Antibody variants against a PemK/MazF family toxin

The starting design is an antibody Fv that sits across strands and neighbouring helices of a PemK/MazF family toxin, from a type II toxin-antitoxin system of the Terrabacteria group. All structures and outcomes here are computed, and no experiment backs them.

Target: MLKGAVNEVWYANYPYEEDKTRTSERPSVIVFEVDDEEVIAIKLTRHEVRAYDKFDVELIEWQSAGLPSKSTARVSKFEYLKRSQLLNKKGNLHPTDEERIAESLMRYMESRD

Starting design: VH: QVQLVQSGAEVKKPGSSVKVSCKASGGTFGNDSIHWVRQAPGQGLEWMGIIFLGERRTYYNQRFKGRVTITADESTSTAYMELSSLRSEDTAVYYCARIRDFFSRPYDTDVWGQGTLVTVSS VL: DIVMTQTPLSLSVTPGQPASISCRSSQSLVNYLFGKLLHWYLQKPGQSPQLLIYEASKRASGVPDRFSGSGSGTDFTLKISRVEAEDVGVYYCMQSRRLPATFGQGTKLEIK

A model of the two together, with the target as the first chain:
């Protein structure tokens, strides 16, 4: 079974932009499985919704998703991850947050012109 | 409306390469994806690969084992597919297409090029 | 790779009669964010493929309402309520759930 099915919340290694020999662990939710090697994920952060980003989604059921604190999905900041970058599965999004993220992602994709 | 216009038919010898162009007109180029699909005579459709133009990412069908290279030139709104080490089995019509996929805008229709016949014979 | 299997591989239909084409996938094509990632194409003689149905049941722009799609999971169906002469060609299902995208073998529709 491949790591990183859609809707799963994982901590993943993200290389720093300035120095790719260094990494940080960040929670992410998987939104698409590209192929056997890669997935597309949305980063989760403890920071609040940004006033100028209409696509940020504050998770209502972050605790049931296995997250240690209140979290925001940065929908417009999706990333391609190799499955080897996935470290620990924390859980799955609650259906309420699935719907809210799906609505935001659909709006974001429609706005990309 | 967006149109995809492909380069003309080609006749190639085994072992050579072919590079088919696909020019987009009548719409935006930058955040779409371009797929390449081929069809051997009398056969079905076979997906070859994709370029996500906004992310500049490419993915290939492993059946071609690295013989396919897909690129794009935003300044001319043109995508290219190069198939190397040609064999007679590569004789086919090659299509480029803007197909609805994960990161494309949610279109309610596709756009396909007219097709480019590539004939590989000795 | 996700294998797509179409049945039947050919149909011969009297104008005005219904037609039905089945497509089965080796894995579920449902994504809760993006829907049912199964699409139907028609390739008329001498032409490029054209999209008929996307996301299992949604008609593409300009497609007559005599075409309909249904299904979920691994089993999908395309129906033509009344076949017309212009419907001649080869019908393909295609999945976009996972790369490589894959097509069914095609179903050739002919008029009796």
């Amino acid at each position: 079974m491949l790591k990183g099915a859609v809707n799963e919340v994982w901590y993943a290694n993200y290389p720093y932009e300035e120095d790719k020999t260094r990494t940080s662990e960040r929670p992410s939710v998987i939104v698409f499985e590209v192929d056997d090697e890669e997935v597309i994920a949305i980063k989760l952060t403890r920071h609040e919704v940004r006033a100028y980003d209409k696509f940020d989604v504050e998770l209502i059921e972050w605790q049931s998703a296995g997250l240690p604190s209140k979290s925001t999905a940065r929908v417009s900041k999706f990333e391609y991850l190799k499955r080897s970058q996935l470290l620990n599965k924390k859980g799955n999004l609650h259906p309420t947050d699935e719907e809210r993220i799906a609505e935001s992602l659909m709006r974001y994709m429609e706005s990309r012109d | 409306q967006v149109q995809l216009v492909q380069s003309g038919a080609e006749v190639k010898k085994p072992g050579s390469s072919v590079k088919v162009s696909c020019k987009a007109s009548g719409g935006t180029f930058g955040n779409d994806s371009i797929h390449w699909v081929r069809q051997a005579p009398g056969q079905g459709l076979e997906w070859m690969g994709i370029i996500f133009l906004g992310e500049r990412r490419t993915y290939y069908n492993q059946r071609f084992k690295g013989r396919v290279t897909i690129t794009a030139d935003e300044s001319t709104s043109t995508a290219y597919m190069e198939l190397s080490s040609l064999r007679s089995e590569d004789t086919a019509v090659y299509y480029c297409a803007r197909i609805r996929d994960f990161f494309s805008r949610p279109y309610d229709t596709d756009v396909w090029g007219q097709g480019t016949l590539v004939t590989v014979s000795s | 790779d996700i294998v797509m299997t179409q049945t039947p591989l050919s149909l011969s239909v009297t104008p005005g009669q219904p037609a039905s084409i089945s497509c089965r996938s080796s894995q579920s094509l449902v994504n809760y964010l993006f829907g049912k990632l199964l699409h139907w194409y028609l390739q008329k003689p001498g032409q490029s493929p054209q999209l008929l149905i996307y996301e299992a049941s949604k008609r593409a722009s300009g497609v007559p309402d005599r075409f309909s799609g249904s299904g979920s999971g691994t089993d999908f169906t395309l129906k033509i309520s009344r076949v017309e002469a212009e419907d001649v060609g080869v019908y393909y299902c295609m999945q976009s759930r996972r790369l490589p995208a894959t097509f069914g073998q095609g179903t050739k529709l002919e008029i009796k």

The prefixes H: and L: mark the binder's heavy and light chains, and unprefixed residues belong to the target. Numbering is sequential along each chain.

At the centre, H:Phe102 and H:Phe103 of CDR-H3 cover a hydrophobic patch formed by Phe32, Ile40, Phe78 and Tyr80. CDR-H2 and CDR-L3 meet an acidic stretch from Glu33 to Glu38, while CDR-L1 lies against Val31 and the helix bearing Ala102. Each candidate is built on the best design so far, the incumbent, and compared with it.

What follows from changing H:arginine 57 to phenylalanine, H:phenylalanine 102 to tryptophan and L:serine 96 to phenylalanine? H:Arg57 forms a salt bridge with Glu38 and leans on Tyr80, H:Phe102 rests on Phe32 and Ile40, and L:Ser96 grazes Phe32. Predicted affinity decreases. The new rings keep the nonpolar contacts, but the Glu38 salt bridge goes, as does one between H:Arg105 and Asp113, which may explain the decline.

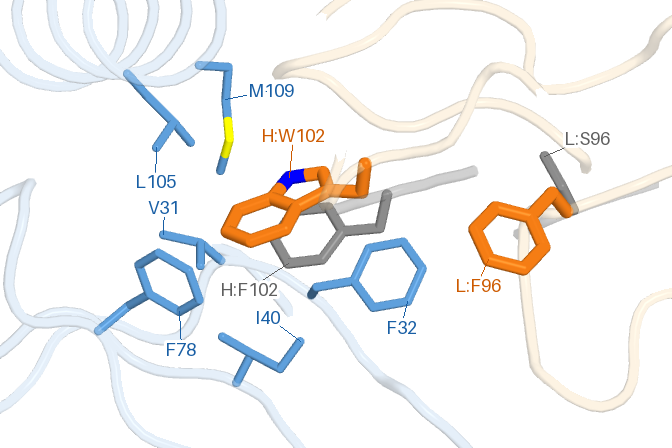
H:phenylalanine 102 to tryptophan and L:serine 96 to phenylalanine near Phe32 and Ile40, with old side chains gray, new ones orange and target residues blue. Only one of the repeated predictions is pictured each time, with dashes for its possible hydrogen bonds; the text follows the consensus of the predictions, so the two can differ.

How about H:tyrosine 59 to phenylalanine with L:leucine 33 to glutamate? The tyrosine touches Val34 and hydrogen-bonds to Glu38; the leucine nestles among Val31, Ala102 and Leu105. The modelled interface deteriorates sharply. H:Phe59 gives up the hydrogen bond but reaches Tyr80, and L:Glu33 loses Leu105. A charge in nonpolar surroundings is probably the greater cost.

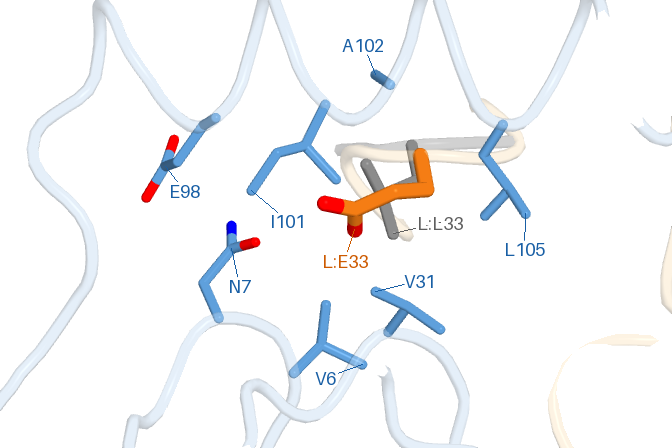
L:leucine 33 to glutamate beside Val31, Ala102 and Leu105.

What if we change H:tyrosine 59 to leucine, beside Val34 and Glu38, and H:phenylalanine 102 to arginine, over Phe32 and Ile40? This candidate comes out far behind in the prediction. The leucine scarcely reaches its neighbours, and the arginine keeps only Phe32. The central patch seems poorly suited to a charged side chain.

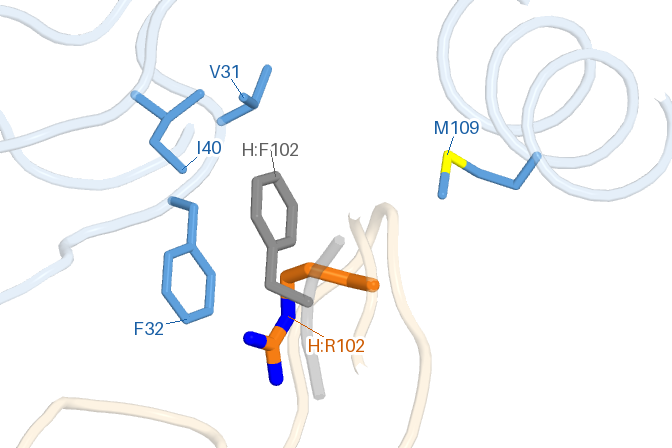
H:phenylalanine 102 to arginine near Phe32 and Ile40.

Where do H:asparagine 31 to aspartate, H:arginine 57 to asparagine and H:phenylalanine 102 to isoleucine lead? H:Asn31 skims Arg112 and Asp113, H:Arg57 holds Glu38 and Tyr80, and H:Phe102 covers the central patch. Predicted affinity is much lower. H:Asn57 finds no lasting partner and H:Ile102 misses Ile40, so shorter side chains probably leave gaps at both places.

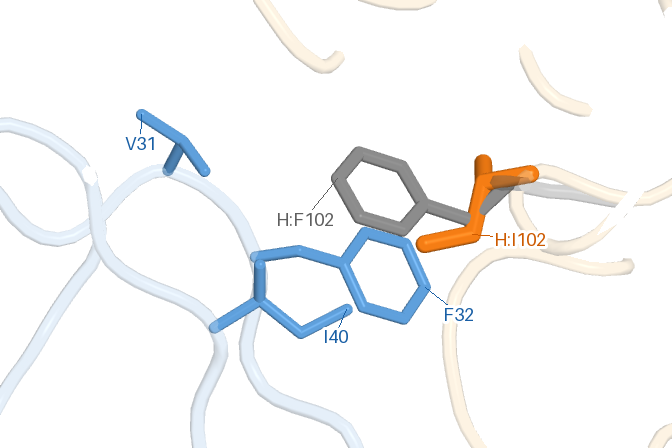
H:phenylalanine 102 to isoleucine with Val31, Phe32 and Ile40.

What would you expect from L:asparagine 31 to leucine and L:arginine 98 to serine? The asparagine brushes Val6, Val31 and Phe32. The arginine lies on Asp35 and pairs with Asp36, close to the positive Arg83. The combination is predicted to be harmful. L:Leu31 settles on Val6, but L:Tyr32 loses Val6 and Asn7, and L:Ser98 makes little contact. Either loss could contribute.

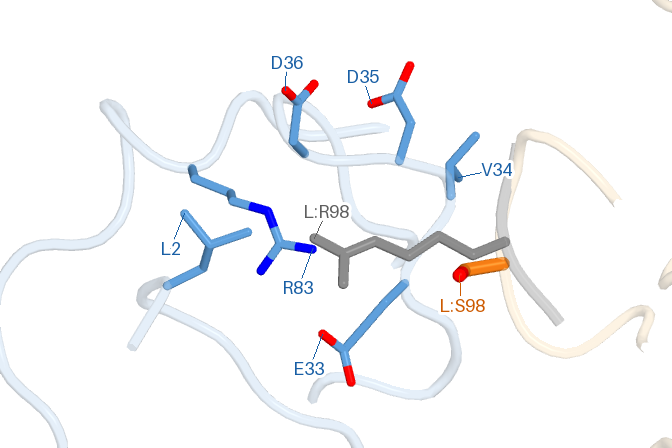
L:arginine 98 to serine near Asp35, Asp36 and Arg83.

How does the design take L:asparagine 31 to tyrosine, L:leucine 33 to isoleucine and L:leucine 99 to methionine? L:Asn31 makes only glancing contacts, L:Leu33 spans Val31, Ala102 and Leu105, and L:Leu99 shares a backbone hydrogen bond with Val34. Predicted affinity decreases. L:Tyr31 adds contacts and L:Met99 preserves the backbone bond, but L:Ile33 retains only Ala102. Its branching near the backbone may fit this pocket less well.

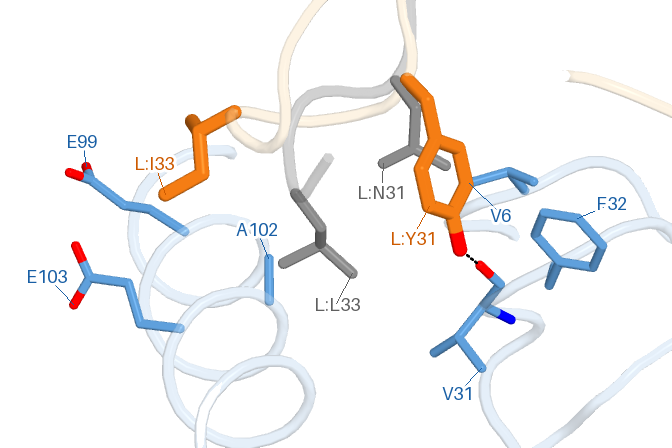
L:leucine 33 to isoleucine and L:asparagine 31 to tyrosine near Val6, Val31 and Ala102, with the old binder laid onto the new pose.

And L:serine 96 to arginine, at the edge of Phe32, with L:arginine 98 to serine, beside Asp35 and Asp36? The pair is predicted to be harmless, without an advantage, and is not kept. Neither new residue makes much contact, which suggests that the Asp36 salt bridge is dispensable and that L:Leu31 was the earlier liability.

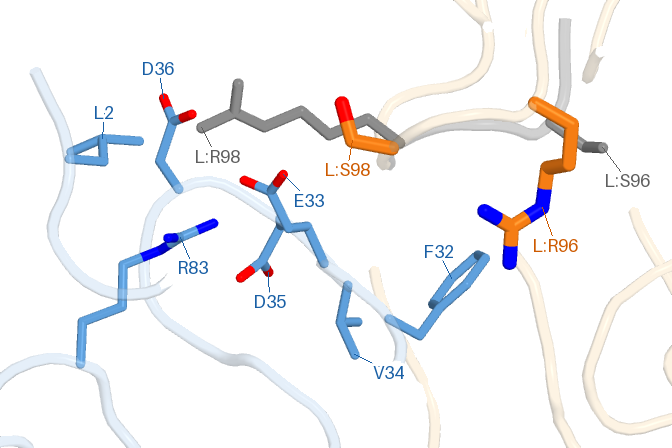
L:arginine 98 to serine and L:serine 96 to arginine with Phe32, Asp35 and Asp36.

What comes of H:arginine 57 to valine, H:phenylalanine 102 to methionine and H:arginine 105 to glutamate? The arginines pair with Glu38 and Asp113 respectively, and the ring sits on Phe32 and Ile40. The modelled interface deteriorates greatly. No reliable placement emerges, so new contacts cannot be read, though removing both positive partners of target acids is a plausible cause.

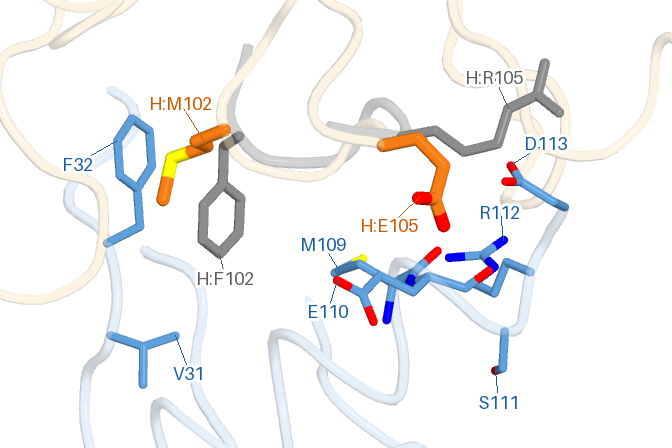
H:arginine 105 to glutamate and H:phenylalanine 102 to methionine with Phe32, Met109 and Asp113.

What about H:arginine 57 to leucine and H:phenylalanine 102 to methionine, altering the partners of Glu38 and the central patch? Predicted affinity is far lower, and the binder's position is uncertain. Since H:Arg105 is intact, disturbing these two positions appears sufficient for a large loss.

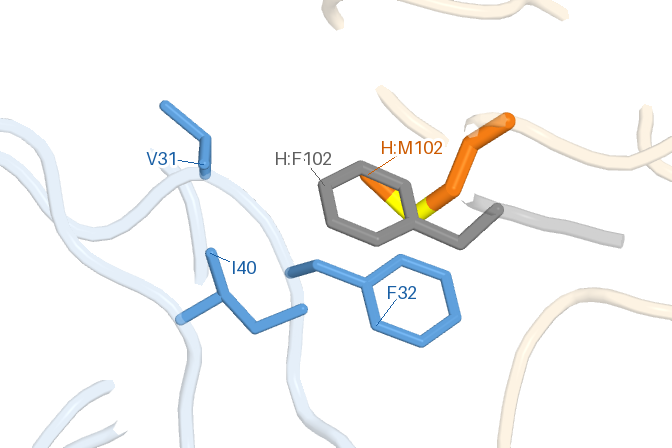
H:phenylalanine 102 to methionine near Val31, Phe32 and Ile40.

How do H:tyrosine 59 to phenylalanine, H:arginine 105 to glycine and L:serine 96 to aspartate fare? In turn, the old residues hydrogen-bond to Glu38, pair with Asp113 and graze Phe32. Together the replacements are predicted to be very harmful. Both polar links disappear, while L:Asp96 stays peripheral. Glycine may also loosen CDR-H3, and aspartate may be unwelcome near an acidic surface.

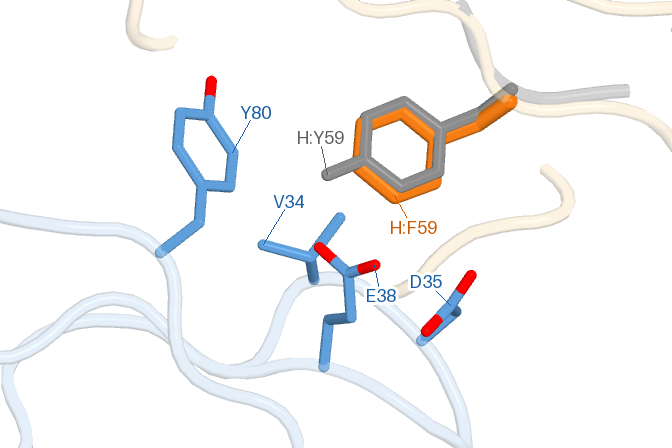
H:tyrosine 59 to phenylalanine among Val34, Glu38 and Tyr80.

What happens with L:asparagine 31 to glutamine and L:phenylalanine 34 to tyrosine? The asparagine lies loosely by Val6, and the phenylalanine presses against Phe32. Predicted affinity is about unchanged, so the starting design remains the incumbent. L:Gln31 takes up Val6 as L:Tyr32 releases it, and L:Tyr34 shifts to Met106, apparently an even exchange.

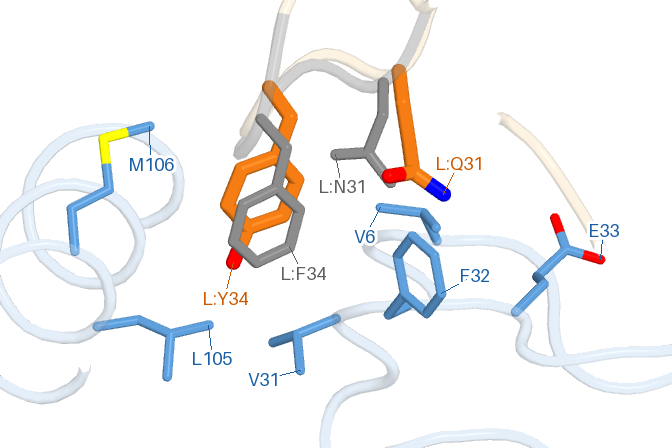
L:phenylalanine 34 to tyrosine and L:asparagine 31 to glutamine near Val6, Phe32 and Met106.

Which way do H:proline 106 to serine and L:arginine 98 to isoleucine move things? The proline touches Glu110; the arginine engages Asp35 and Asp36 near Arg83. Predicted affinity increases, and this candidate becomes the incumbent. L:Ile98 lies along Glu33 and Asp35, while H:Ser106 just reaches Asp113, which H:Arg105 releases. Snug packing without repulsion from Arg83 may help, as may a less constrained CDR-H3.

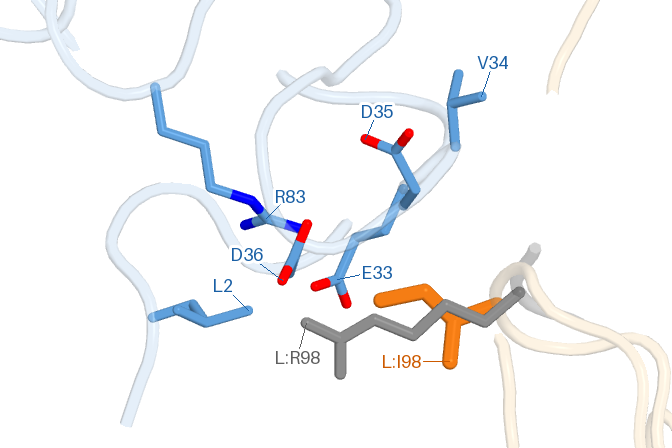
L:arginine 98 to isoleucine beside Glu33, Asp35 and Arg83.

On this background, what of H:phenylalanine 52 to isoleucine, H:glutamate 55 to aspartate and H:arginine 105 to serine? H:Phe52 skims Tyr80, H:Glu55 touches Phe78 and Tyr80 and pairs with Arg112, and H:Arg105 now only brushes Met106, Met109 and Asp113. The modelled interface improves, and all three replacements carry forward. H:Ile52 remains marginal, H:Asp55 keeps the salt bridge and hydrogen-bonds to Tyr80, and H:Ser105 bonds to Asp113 through both backbone and side chain. These added hydrogen bonds are the likely benefit.

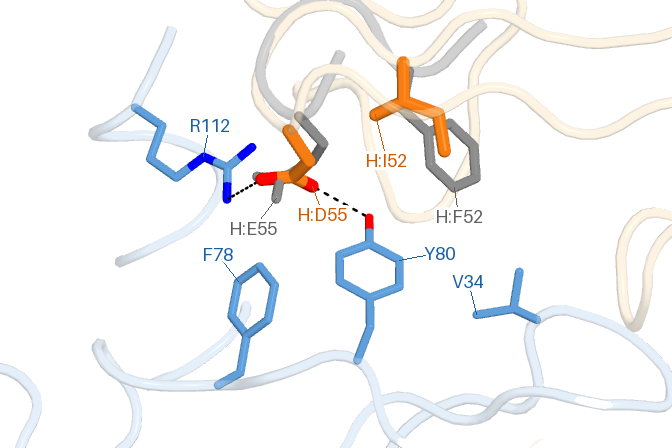
H:glutamate 55 to aspartate and H:phenylalanine 52 to isoleucine near Tyr80 and Arg112.

What if we now change H:serine 105 to glutamate and L:arginine 97 to asparagine? The serine holds Asp113, and the arginine forms a salt bridge with Glu33. The candidate comes out far behind in the prediction. H:Glu105 puts a negative charge against Asp113, and L:Asn97 loses the bridge. Repulsion is a likely cause, although the two effects are not separated.

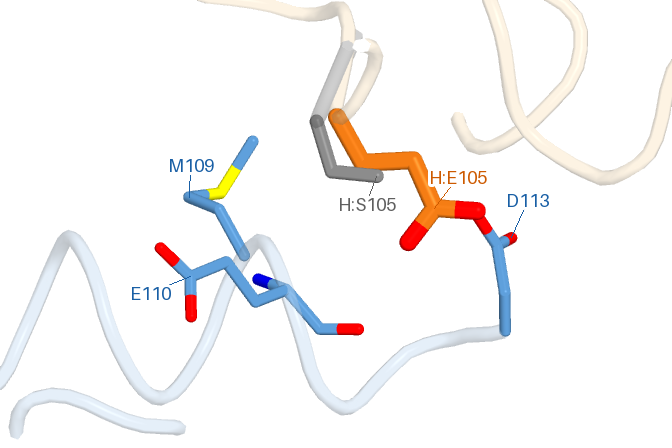
H:serine 105 to glutamate with Met109, Glu110 and Asp113.

How does H:tyrosine 59 to phenylalanine combine with L:arginine 97 to serine, given the old residues' bonds to Glu38 and Glu33? Predicted affinity holds about level, and the incumbent stays. Both bonds vanish, but H:Phe59 reaches Tyr80 and H:Ser106 engages Asp113, perhaps compensating. Neither bond looks essential, which points to the accompanying replacements in earlier losses involving H:Phe59 or L:Asn97.

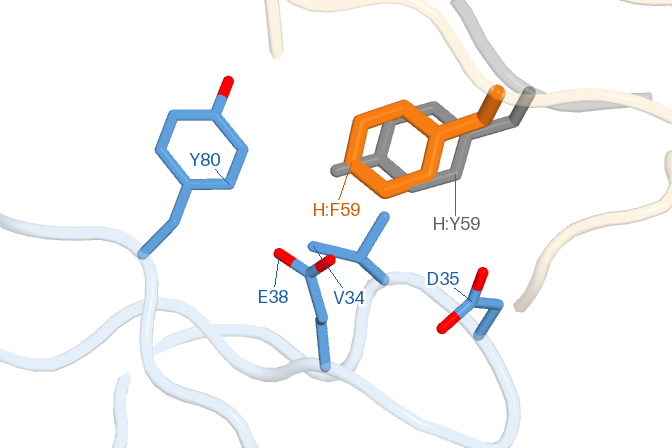
H:tyrosine 59 to phenylalanine beside Val34, Asp35, Glu38 and Tyr80.

What results from H:serine 105 to arginine, L:tyrosine 32 to serine and L:leucine 33 to phenylalanine? In the incumbent, H:Ser105 bonds to Asp113, L:Tyr32 hardly meets Val6 and Glu98, and L:Leu33 contacts Val6, Val31, Glu98 and Ala102. The set is predicted to be helpful and is kept. L:Phe33 additionally reaches Asn7, Leu93 and Ile101, and L:Ser32 hydrogen-bonds to Glu98. H:Arg105 lies on Met109 while H:Ser106 takes over Asp113. A better-filled pocket is a plausible explanation, though no replacement is tested alone.

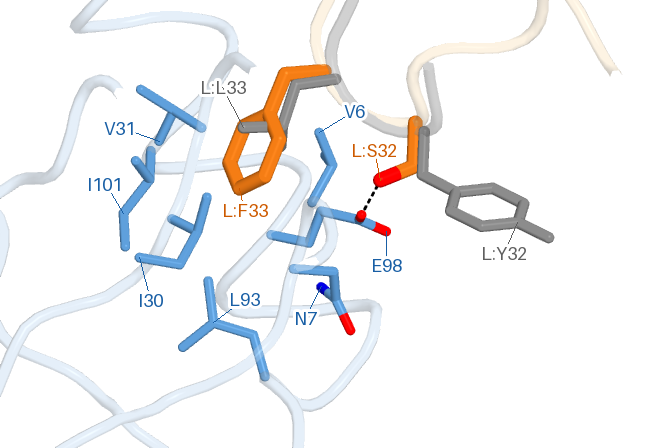
L:leucine 33 to phenylalanine and L:tyrosine 32 to serine among Val6, Val31, Leu93, Glu98 and Ile101.

This candidate is the best overall, with a confidently modelled interface and a predicted affinity far higher than that of the start. It differs from the start by H:Ile52, H:Asp55, H:Ser106, L:Ser32, L:Phe33 and L:Ile98.

Final design: VH: QVQLVQSGAEVKKPGSSVKVSCKASGGTFGNDSIHWVRQAPGQGLEWMGIIILGDRRTYYNQRFKGRVTITADESTSTAYMELSSLRSEDTAVYYCARIRDFFSRSYDTDVWGQGTLVTVSS VL: DIVMTQTPLSLSVTPGQPASISCRSSQSLVNSFFGKLLHWYLQKPGQSPQLLIYEASKRASGVPDRFSGSGSGTDFTLKISRVEAEDVGVYYCMQSRILPATFGQGTKLEIK

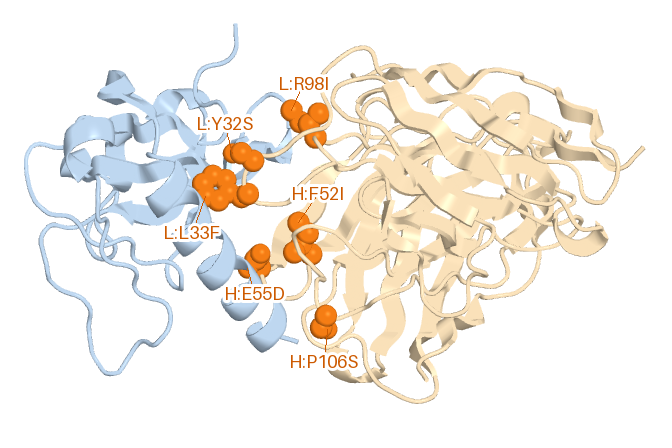
The whole final complex, with the target pale blue, the binder pale orange and side chains that differ from the start as orange spheres.

So what does this target want? The predictions favor aromatic rings, H:Phe102 and H:Phe103, over Phe32, Ile40 and Tyr80, and a large hydrophobic residue such as L:Phe33 between Val31 and the helix. Around these, they favor H:Arg57 paired with Glu38, an aromatic ring like H:Tyr59 against Val34, and short polar residues: H:Asp55 for Tyr80 and Arg112, H:Ser106 for Asp113 and L:Ser32 for Glu98. In CDR-L3, L:Leu99 supplies a backbone hydrogen bond to Val34, and the uncharged L:Ile98 shows that not every target acid needs a positive partner.

The predictions argue against charges in either hydrophobic site, against glutamate or glycine in place of H:Arg105 near Asp113, and against giving up H:Arg57 and H:Phe102 together. Because the replacements always come in groups, these preferences are firmer for the combinations than for any single residue.